Stepwise mutation of a minibinder against a LysR substrate-binding domain-containing protein

The target is a LysR substrate-binding domain-containing protein from Gammaproteobacteria, with a sequence that may cover only one domain: MSSIHPSRNELARKLEEVPLGLFAAPDYIERMGMPSSLAELKTHRCILFLIPSTGRALPWQLCEGGVDVDWMPEAALEVTDDPLGVVSLAESGLGICQAYDFIVAERIARGTLVEIMPETARAPARFFADLCPP

The starting design is an 83-residue minibinder: GKSLEELLEEFVEDFLYDAKKRGLKPTKEEVRKELEEVLKEKFGDDEDRKEAFLLSLMSNEPEKKILRELVYERVKEEKEKAQ

The predicted pose of the binder on its target:
């Protein structure tokens, strides 16, 4: 069977395997450096998404040493209405955002965003694993 | 901005329009139940992540279609059990 006829389980897997990553503009990285740890990330400008209905900040999902960690950065900037807003601010060089890879794919391809700390920013498929990959 | 309830309702309405064209005749309640179960499987009880995810899908049709097809298969299976 090809991917043309996905089963229920294949569809569920595709939704569970939608990765979250950290992204910033190359210009931001030239000015601020590439963070390589959570401790370094704390010194960077983080752009947070606030849930429109509640005003609560959405924590960043990280993977540290094979363990899922929800981390709440100190916000340098906050966006309330549209998840694409954090991506736009990051693309403008104003900080680091967390976003689904599918949202930023074109920007990555164009080179206006780069991925940060890929080993710690991606969530594995939760349906198939209890922990992040080591 | 739209609430999680409004986003769920929009998905259900869009789903029903598509399902009618494909010959599946679910109720709103049947679709809503299966949609909520899919989101619970992905996010548990984290309502904020459900809302953020649905908002992210609004401009991303391929990923929205995956969710639509998953819900369709779940509804179809439940209706087949009832026959």
């Amino acid at each position: 069977m090809s991917s043309i006829h996905p089963s229920r389980n294949e569809l569920a897997r595709k939704l569970e395997e939608v990765p979250l990553g950290l992204f910033a503009a190359p210009d931001y990285i030239e000015r601020m450096g590439m963070p390589s740890s959570l401790a370094e990330l704390k010194t960077h400008r983080c752009i947070l998404f606030l849930i429109p209905s509640t005003g609560r900040a959405l924590p960043w999902q990280l993977c540290e040493g094979g363990v899922d960690v929800d981390w709440m950065p100190e916000a340098a900037l906050e966006v309330t209405d549209d998840p694409l807003g954090v991506v736009s601010l990051a693309e403008s060089g104003l900080g680091i955002c967390q976003a689904y890879d599918f949202i930023v794919a074109e920007r990555i391809a164009r080179g206006t965003l780069v991925e940060i700390m890929p080993e710690t920013a991606r969530a594995p498929a939760r349906f198939f694993a209890d922990l992040c990959p080591p | 901005g739209k609430s999680l309830e409004e986003l769920l309702e929009e998905f259900v309405e869009d789903f029903l329009y598509d399902a009618k064209k494909r010959g599946l005749k679910p109720t709103k309640e049947e679709v809503r139940k299966e949609l909520e179960e899919v989101l619970k499987e992905k996010f548990g009880d984290d309502e904020d992540r459900k809302e953020a995810f649905l908002l992210s899908l609004m401009s991303n049709e391929p990923e929205k279609k995956i969710l639509r097809e998953l819900v369709y298969e779940r509804v179809k299976e439940e209706k087949e059990k009832a026959q």

The site has two main regions. Binder helix 3 lies across target Phe49, Ile51, Pro52, Leu58, Pro83, Tyr100 and Phe102, a largely nonpolar surface accompanied by the polar Ser53, Arg56 and Gln61. Binder helix 4 meets a target helix bearing Arg8, Leu11, Ala12, Lys14 and Leu15. All structures and binding outcomes here are computed, and none has been tested by experiment. Each step mutates the baseline, meaning the best design so far, and is compared with it.

Step 1 introduces E51L, and predicted binding is about the same. Binder Glu51 in helix 3 rests against target Ile51 and hydrogen bonds to the side chain and backbone of target Ser53. Leucine gives up those bonds and adds contact with target Pro52. The nonpolar gain may offset the polar loss, and the starting design remains the baseline.

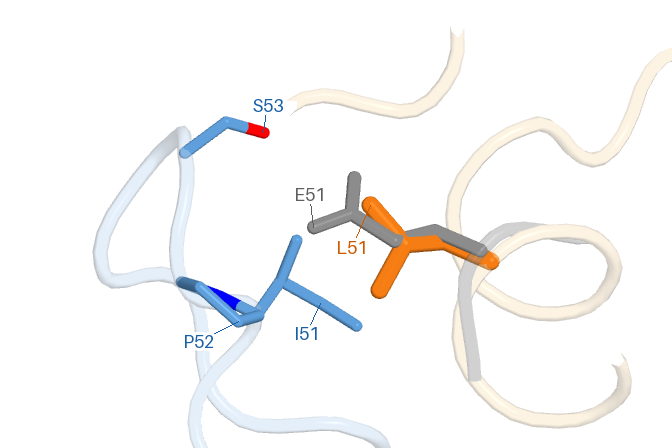
E51L beside target Ile51, Pro52 and Ser53, with the old side chain in gray, the new one in orange and target residues in blue. Here and below, any dashes link polar atoms that lie close in one sampled model; the text follows the consensus of the predictions, so the two can differ.

In step 2, L55P makes no appreciable difference to the prediction and is not retained. Binder Leu55 in helix 3 touches target Phe49, Pro52 and Pro83, of which proline reaches only Pro83. Elsewhere, binder Lys42 settles against target Leu15. Proline usually strains a helix, and the contacts do not fully explain why it is tolerated.

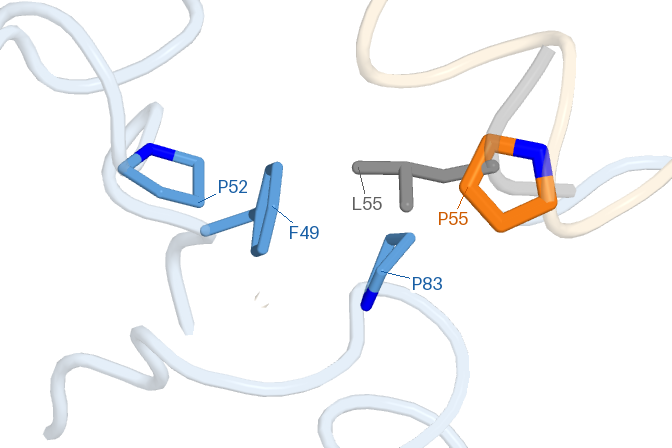
L55P with target Phe49, Pro52 and Pro83.

The step 3 variant, E63R, is predicted to bind worse and is dropped. At this position in binder helix 4, both glutamate and arginine lie against target Phe102, and binder Arg49 even gains a hydrogen bond to target Gln61. The contacts offer no clear cause, although a long, positively charged side chain may suit these surroundings poorly.

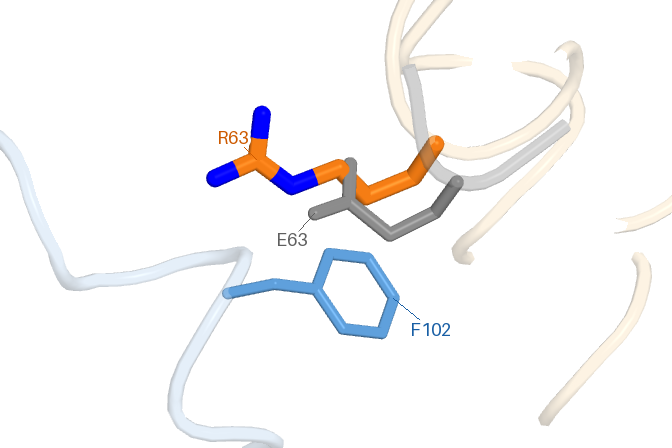
E63R next to target Phe102.

With E73R in step 4, predicted binding is essentially unchanged, and the baseline stands. Binder Glu73 in helix 4 leans on target Arg8, whereas arginine instead hydrogen bonds to the backbone of target Pro6. Finding another partner may be what lets the reversed charge be accommodated.

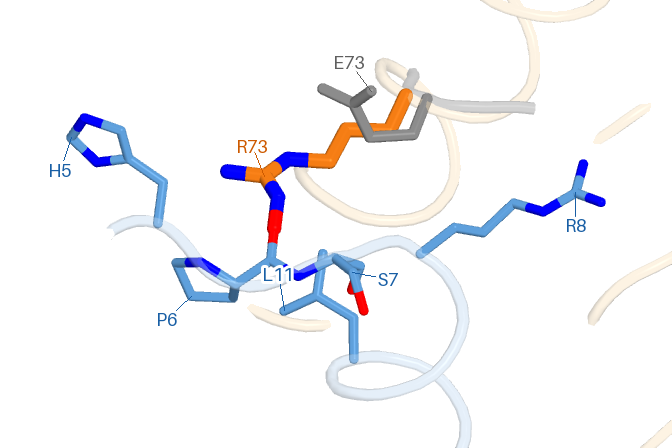
E73R with target His5, Pro6, Ser7, Arg8 and Leu11.

Step 5, S56R, is strongly disfavored by the calculation and is discarded. Binder Ser56 in helix 3 sits against target Phe102. With arginine there, the binder cannot be placed reliably on the target, so no new contacts can be assigned. A plausible inference is that the space occupied by serine cannot hold a large charged group.

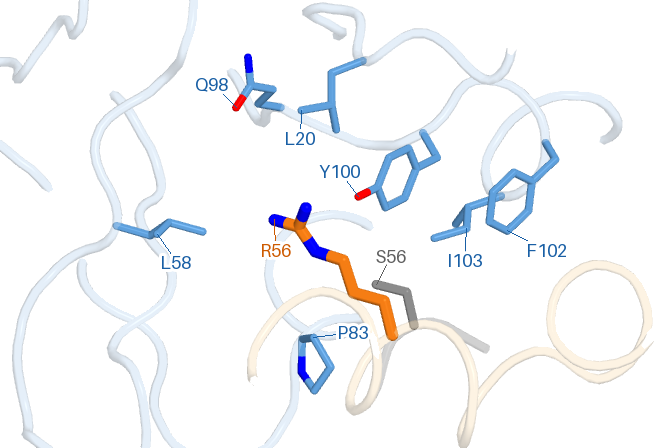
S56R with target Leu20, Leu58, Pro83, Gln98, Tyr100, Phe102 and Ile103.

Step 6, E63M, is predicted to bind better and becomes the baseline. Methionine lies against target Phe102, just as glutamate does, so the difference probably comes from the character of the contact. A flexible, uncharged side chain can cover an aromatic ring without the cost of taking a charge out of water. That reading fits the preference for methionine over both glutamate and arginine.

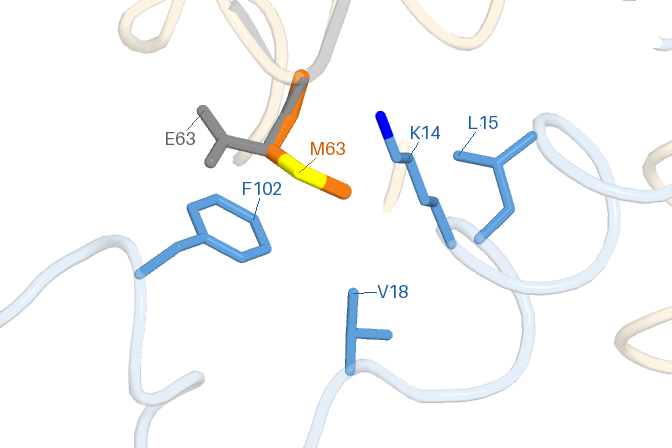
E63M with target Lys14, Leu15, Val18 and Phe102.

Step 7 combines K42T+L55R+L57F and is predicted to bind far worse. In binder helix 2, Thr42 loses the hydrogen bond that lysine makes to the backbone of target Leu15. In helix 3, Arg55 keeps target Pro52 and Pro83 but loses Phe49, while Phe57 meets target Leu15 where leucine only grazes target Phe102. The binder shifts, taking its Asn60 and Met63 off target Phe102 and its Ile66 off target Lys14. Added charge or bulk on helix 3 may be responsible, but the effects cannot be separated, and none of the mutations is kept.

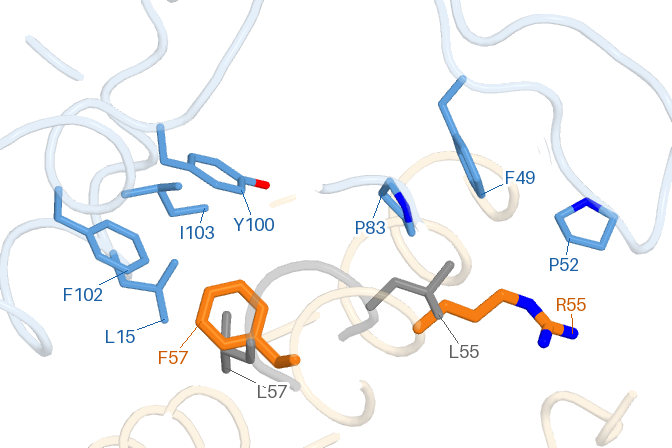
L55R+L57F with target Leu15, Phe49, Pro52, Pro83, Tyr100, Phe102 and Ile103.

For G1D+S59E+L70Y in step 8, the calculation shows no clear preference, so the baseline is retained. At the binder's N terminus, Asp1 touches target Pro52 more fully than glycine does but brings a negative charge near target Asp81. Binder Glu59 loses serine's slight contact with target Leu84. In helix 4, Tyr70 preserves leucine's contacts with target Arg8, Leu11, Ala12 and Leu15 and adds Phe128. An aromatic ring appears to fit there, though gains and losses within the set could cancel.

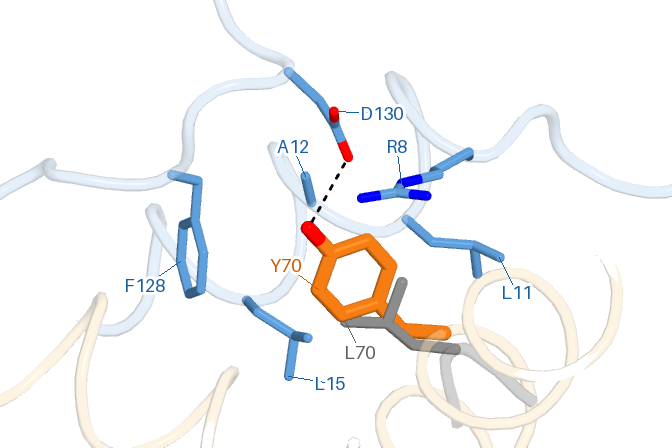
L70Y with target Arg8, Leu11, Ala12, Leu15, Phe128 and Asp130.

A52F, in step 9, is favored by the calculation and joins E63M in the baseline. Binder Ala52 in helix 3 scarcely reaches target Phe49, Ile51, Leu58 and Pro83. Phenylalanine makes substantial contact with target Phe49, Leu58, Pro83 and Tyr100. The ring probably fills a hydrophobic hollow that a methyl group leaves mostly empty, burying nonpolar surface on both partners.

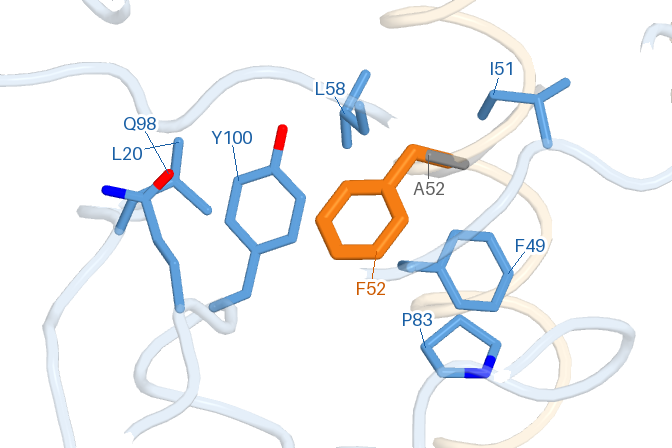
A52F with target Leu20, Phe49, Ile51, Leu58, Pro83, Gln98 and Tyr100.

Step 10 makes S3T, which leaves predicted binding about level and is not adopted. In the binder's N-terminal loop, serine and threonine alike only brush target Ser53. The extra methyl group seems to have little to act on.

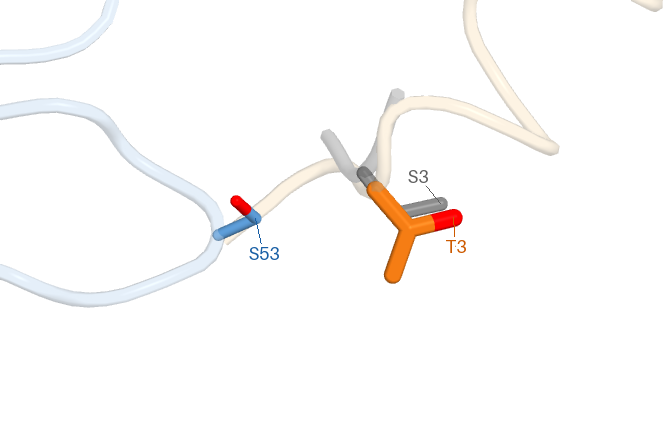
S3T near target Ser53.

In step 11, E73Y is neither favored nor disfavored, and the baseline stays. Binder Glu73 now makes only marginal contact with target Arg8 and Leu11. Tyrosine lies against both and hydrogen bonds to the backbone of target Pro6. As with arginine earlier, new contacts here bring no predicted benefit, suggesting that the position is peripheral.

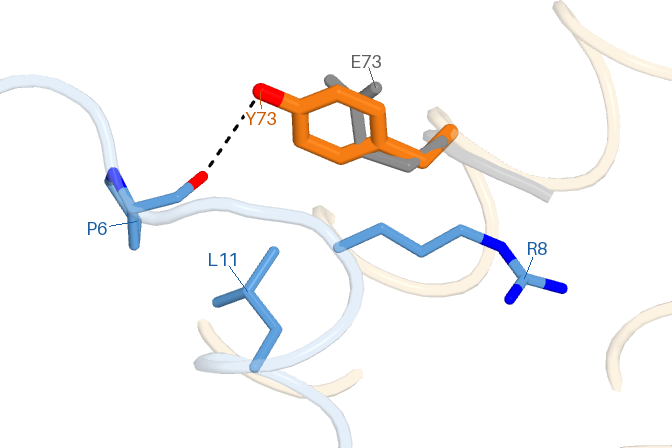
E73Y with target Pro6, Arg8 and Leu11.

The V38M variant of step 12 is predicted to bind about as well as the baseline and is set aside. Binder Val38 in helix 2 is at the limit of contact with target Leu15, and so is methionine. The longer side chain apparently finds no additional surface to cover.

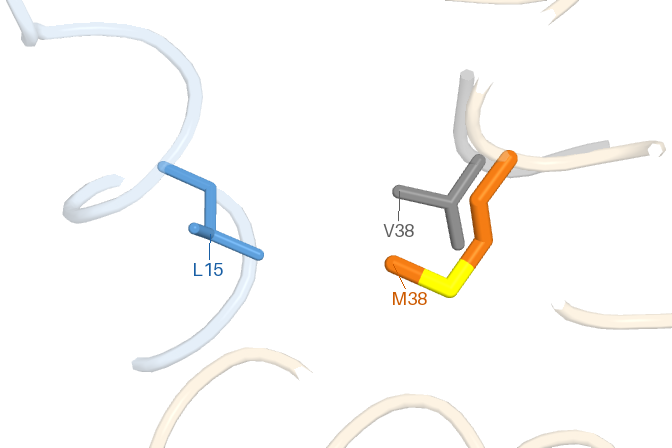
V38M near target Leu15.

Step 13, S56T+S59Q+L70D, is heavily disfavored and is not carried forward. Binder Thr56 adds target Pro83 and Ile103 to serine's contacts with Tyr100 and Phe102. Binder Gln59 engages target Leu84 more closely than serine does, hydrogen bonding to its backbone and to target Asp82. Binder Asp70, however, loses leucine's hold on target Leu11, Ala12 and Leu15. The binder moves: its Asn60 and Met63 lose interactions with target Phe102, and its Leu4 comes onto target Lys14, Leu15 and Phe102. A short carboxylate facing a nonpolar patch is a likely cause, though crowding at position 56 could also contribute.

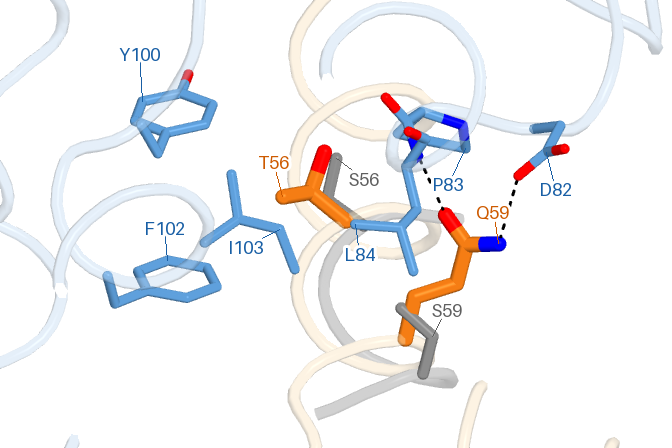
S56T+S59Q with target Asp82, Pro83, Leu84, Tyr100, Phe102 and Ile103.

R49K+S59Q+E73L, in step 14, has little net effect on predicted binding, and the baseline is unchanged. Binder Arg49 in helix 3 lies along target Leu58 and Gln61, hydrogen bonds to target Gln61 and the Pro59 backbone, and forms a salt bridge with target Asp70. Lysine keeps the salt bridge and the packing against Gln61, but approaches the like charge of target Arg122. Binder Gln59 and Leu73 touch target Leu84 and Arg8, respectively. The tolerance of S59Q here suggests that it is not the main cause of the step 13 result.

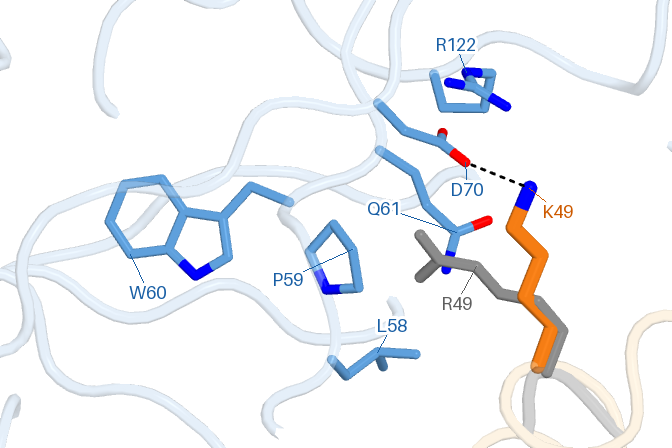
R49K with target Leu58, Pro59, Trp60, Gln61, Asp70 and Arg122.

Step 15 introduces K42L, with no evident change in predicted binding, and lysine is kept. The hydrogen bond from binder Lys42 to the backbone of target Leu15 gives way to packing against target Leu15 and Glu16. Binder Phe43 gains contact with target Pro124, while binder Leu70 loses target Leu15. The hydrogen bond thus seems replaceable by nonpolar contact.

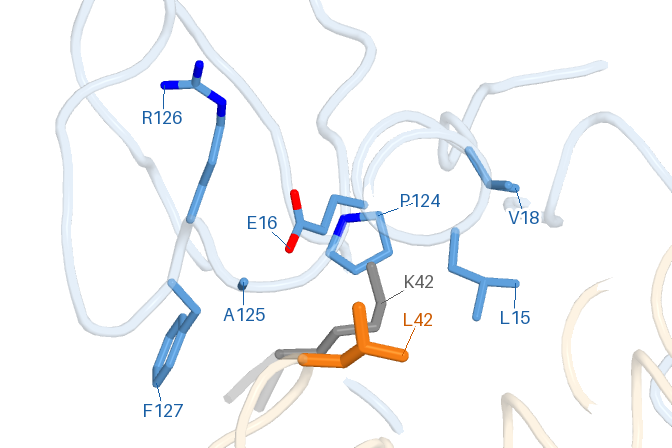
K42L with target Leu15, Glu16, Val18 and Pro124 through Phe127.

In step 16, R49S+E69L+E77W is predicted to bind worse and is dropped. Of arginine's network, binder Ser49 retains only a hydrogen bond to target Gln61. In helix 4, Leu69 touches target Leu11 as glutamate does, while Trp77 forfeits the salt bridge to target Arg8 and hardly reaches that residue. Losing complementary charges in both regions of the site could explain the decline, but no mutation in this set is tested alone.

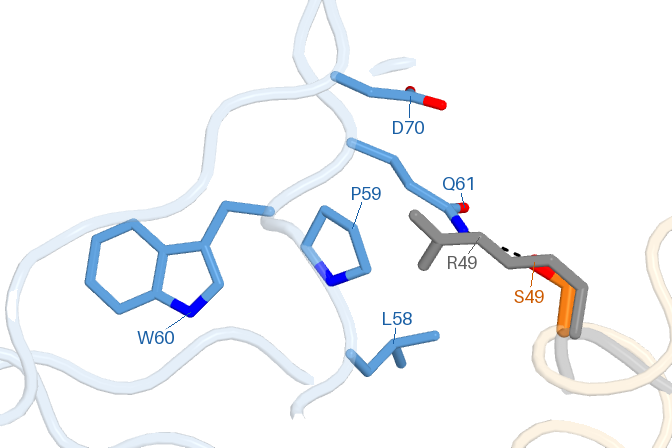
R49S with target Leu58, Pro59, Trp60, Gln61 and Asp70.

Step 17 brings E41L+E51L+N60H, which is predicted to bind better, and all three mutations enter the baseline. Binder Glu41 in helix 2 has no persistent partner on the target, whereas leucine reaches target Phe127 and Phe128. Neighboring binder Lys42 also gains contact with that Phe127. Binder Leu51 exchanges glutamate's contacts with target Ile51 and Ser53 for Phe49 and Pro52, as binder Leu55 withdraws from Pro52. In the loop after helix 3, His60 keeps asparagine's packing and backbone hydrogen bond with target Phe102. The new hydrophobic patch at position 41 is an attractive explanation, but it is not isolated, and E51L, neutral in step 1, may act differently beside binder Phe52.

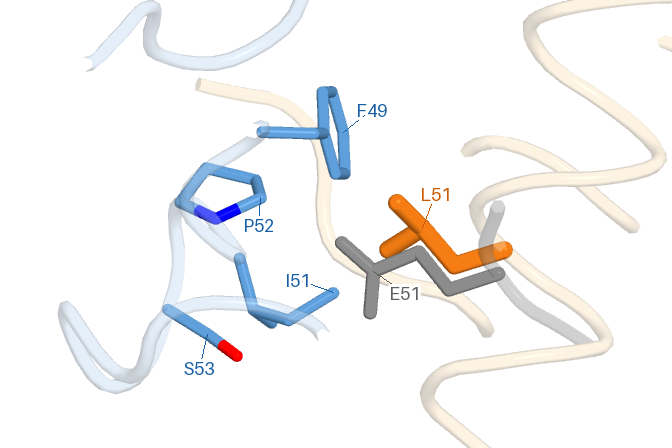
E51L with target Phe49, Ile51, Pro52 and Ser53.

With S56E in step 18, predicted binding is much worse, and serine stays. Binder Ser56 fits against target Tyr100 and Phe102. Glutamate touches target Pro83, Tyr100 and Ile103 and hydrogen bonds to the Tyr100 backbone, but leaves Phe102. Binder Leu70 and Glu73 also lose contact with target Arg8. Burying a carboxylate probably costs more than the new contacts return. Together with S56R, this suggests that the position excludes large side chains of either charge.

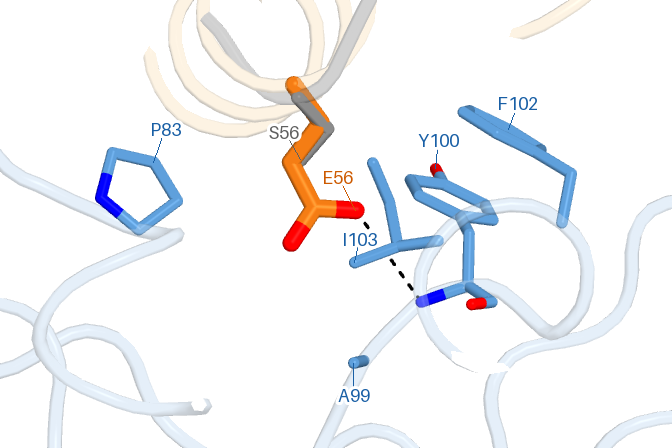
S56E with target Pro83, Ala99, Tyr100, Phe102 and Ile103.

Step 19, L41F+F53R+L67Y, is strongly disfavored by the calculation and is discarded. Binder Phe41 fails to keep leucine's contacts with target Phe127 and Phe128, and Tyr67 in helix 4 loses those with target Leu15. Binder Arg53 in helix 3 still meets target Tyr100, but puts a charge where an aromatic ring sat. The binder is displaced, with its Lys42 leaving target Leu15 and Phe127 and its Leu51 leaving target Phe49. Either the bulkier rings or the new charge could drive the shift.

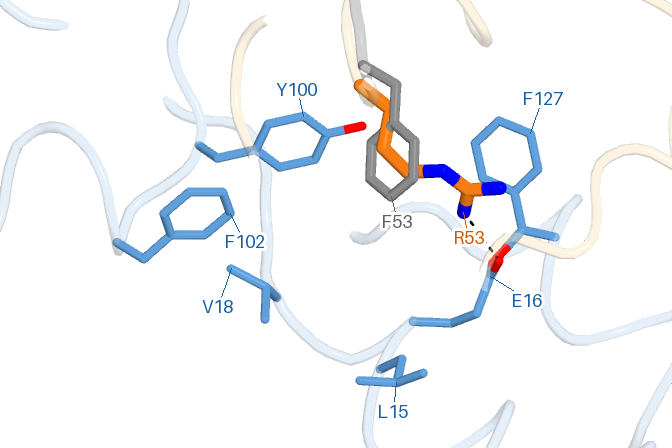
F53R with target Leu15, Glu16, Val18, Tyr100, Phe102 and Phe127.

The best design overall is the step 17 baseline, E41L+E51L+A52F+N60H+E63M relative to the start. It is predicted to bind far better than the starting design, and its interface is modelled with confidence. Its sequence is: GKSLEELLEEFVEDFLYDAKKRGLKPTKEEVRKELEEVLKLKFGDDEDRKLFFLLSLMSHEPMKKILRELVYERVKEEKEKAQ

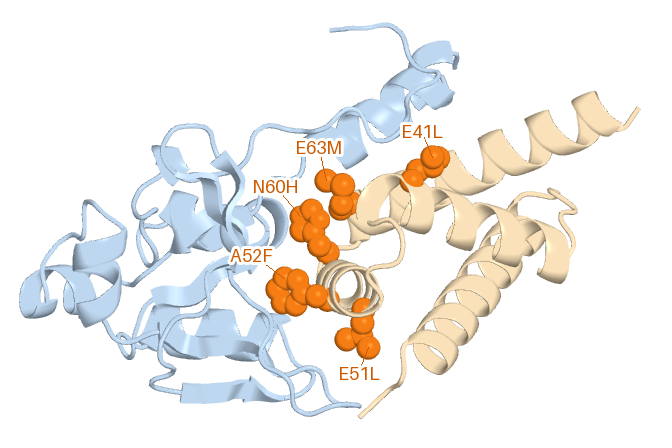
The final complex, with the target in pale blue, the binder in pale orange and the side chains that differ from the start as orange spheres.

Against this target, the predictions favor a binder that covers the aromatic and aliphatic surface with well-fitted nonpolar side chains. The clearest evidence is for phenylalanine at binder position 52, among target Phe49, Leu58, Pro83 and Tyr100, and for methionine at 63, against target Phe102. Binder Leu41, Leu51 and His60 are favored as a set. Position 56 is best left small and uncharged, as serine beside target Tyr100 and Phe102.

Evidence from combined mutations is less direct, but supports keeping binder Phe53 against target Tyr100, Leu67 against target Leu15, and a large, mainly nonpolar residue at 70 against the target helix. It also supports a long basic side chain at binder position 49, near target Gln61 and Asp70, and an acidic one at 77, opposite target Arg8. Binder positions 3, 38, 42, 59 and 73 accept some substitutions without predicted gain. The predictions argue against large charged residues at 56, arginine at 63, and sets of mutations that put charge or extra bulk on the packed helical faces and displace the binder, even when new contacts form.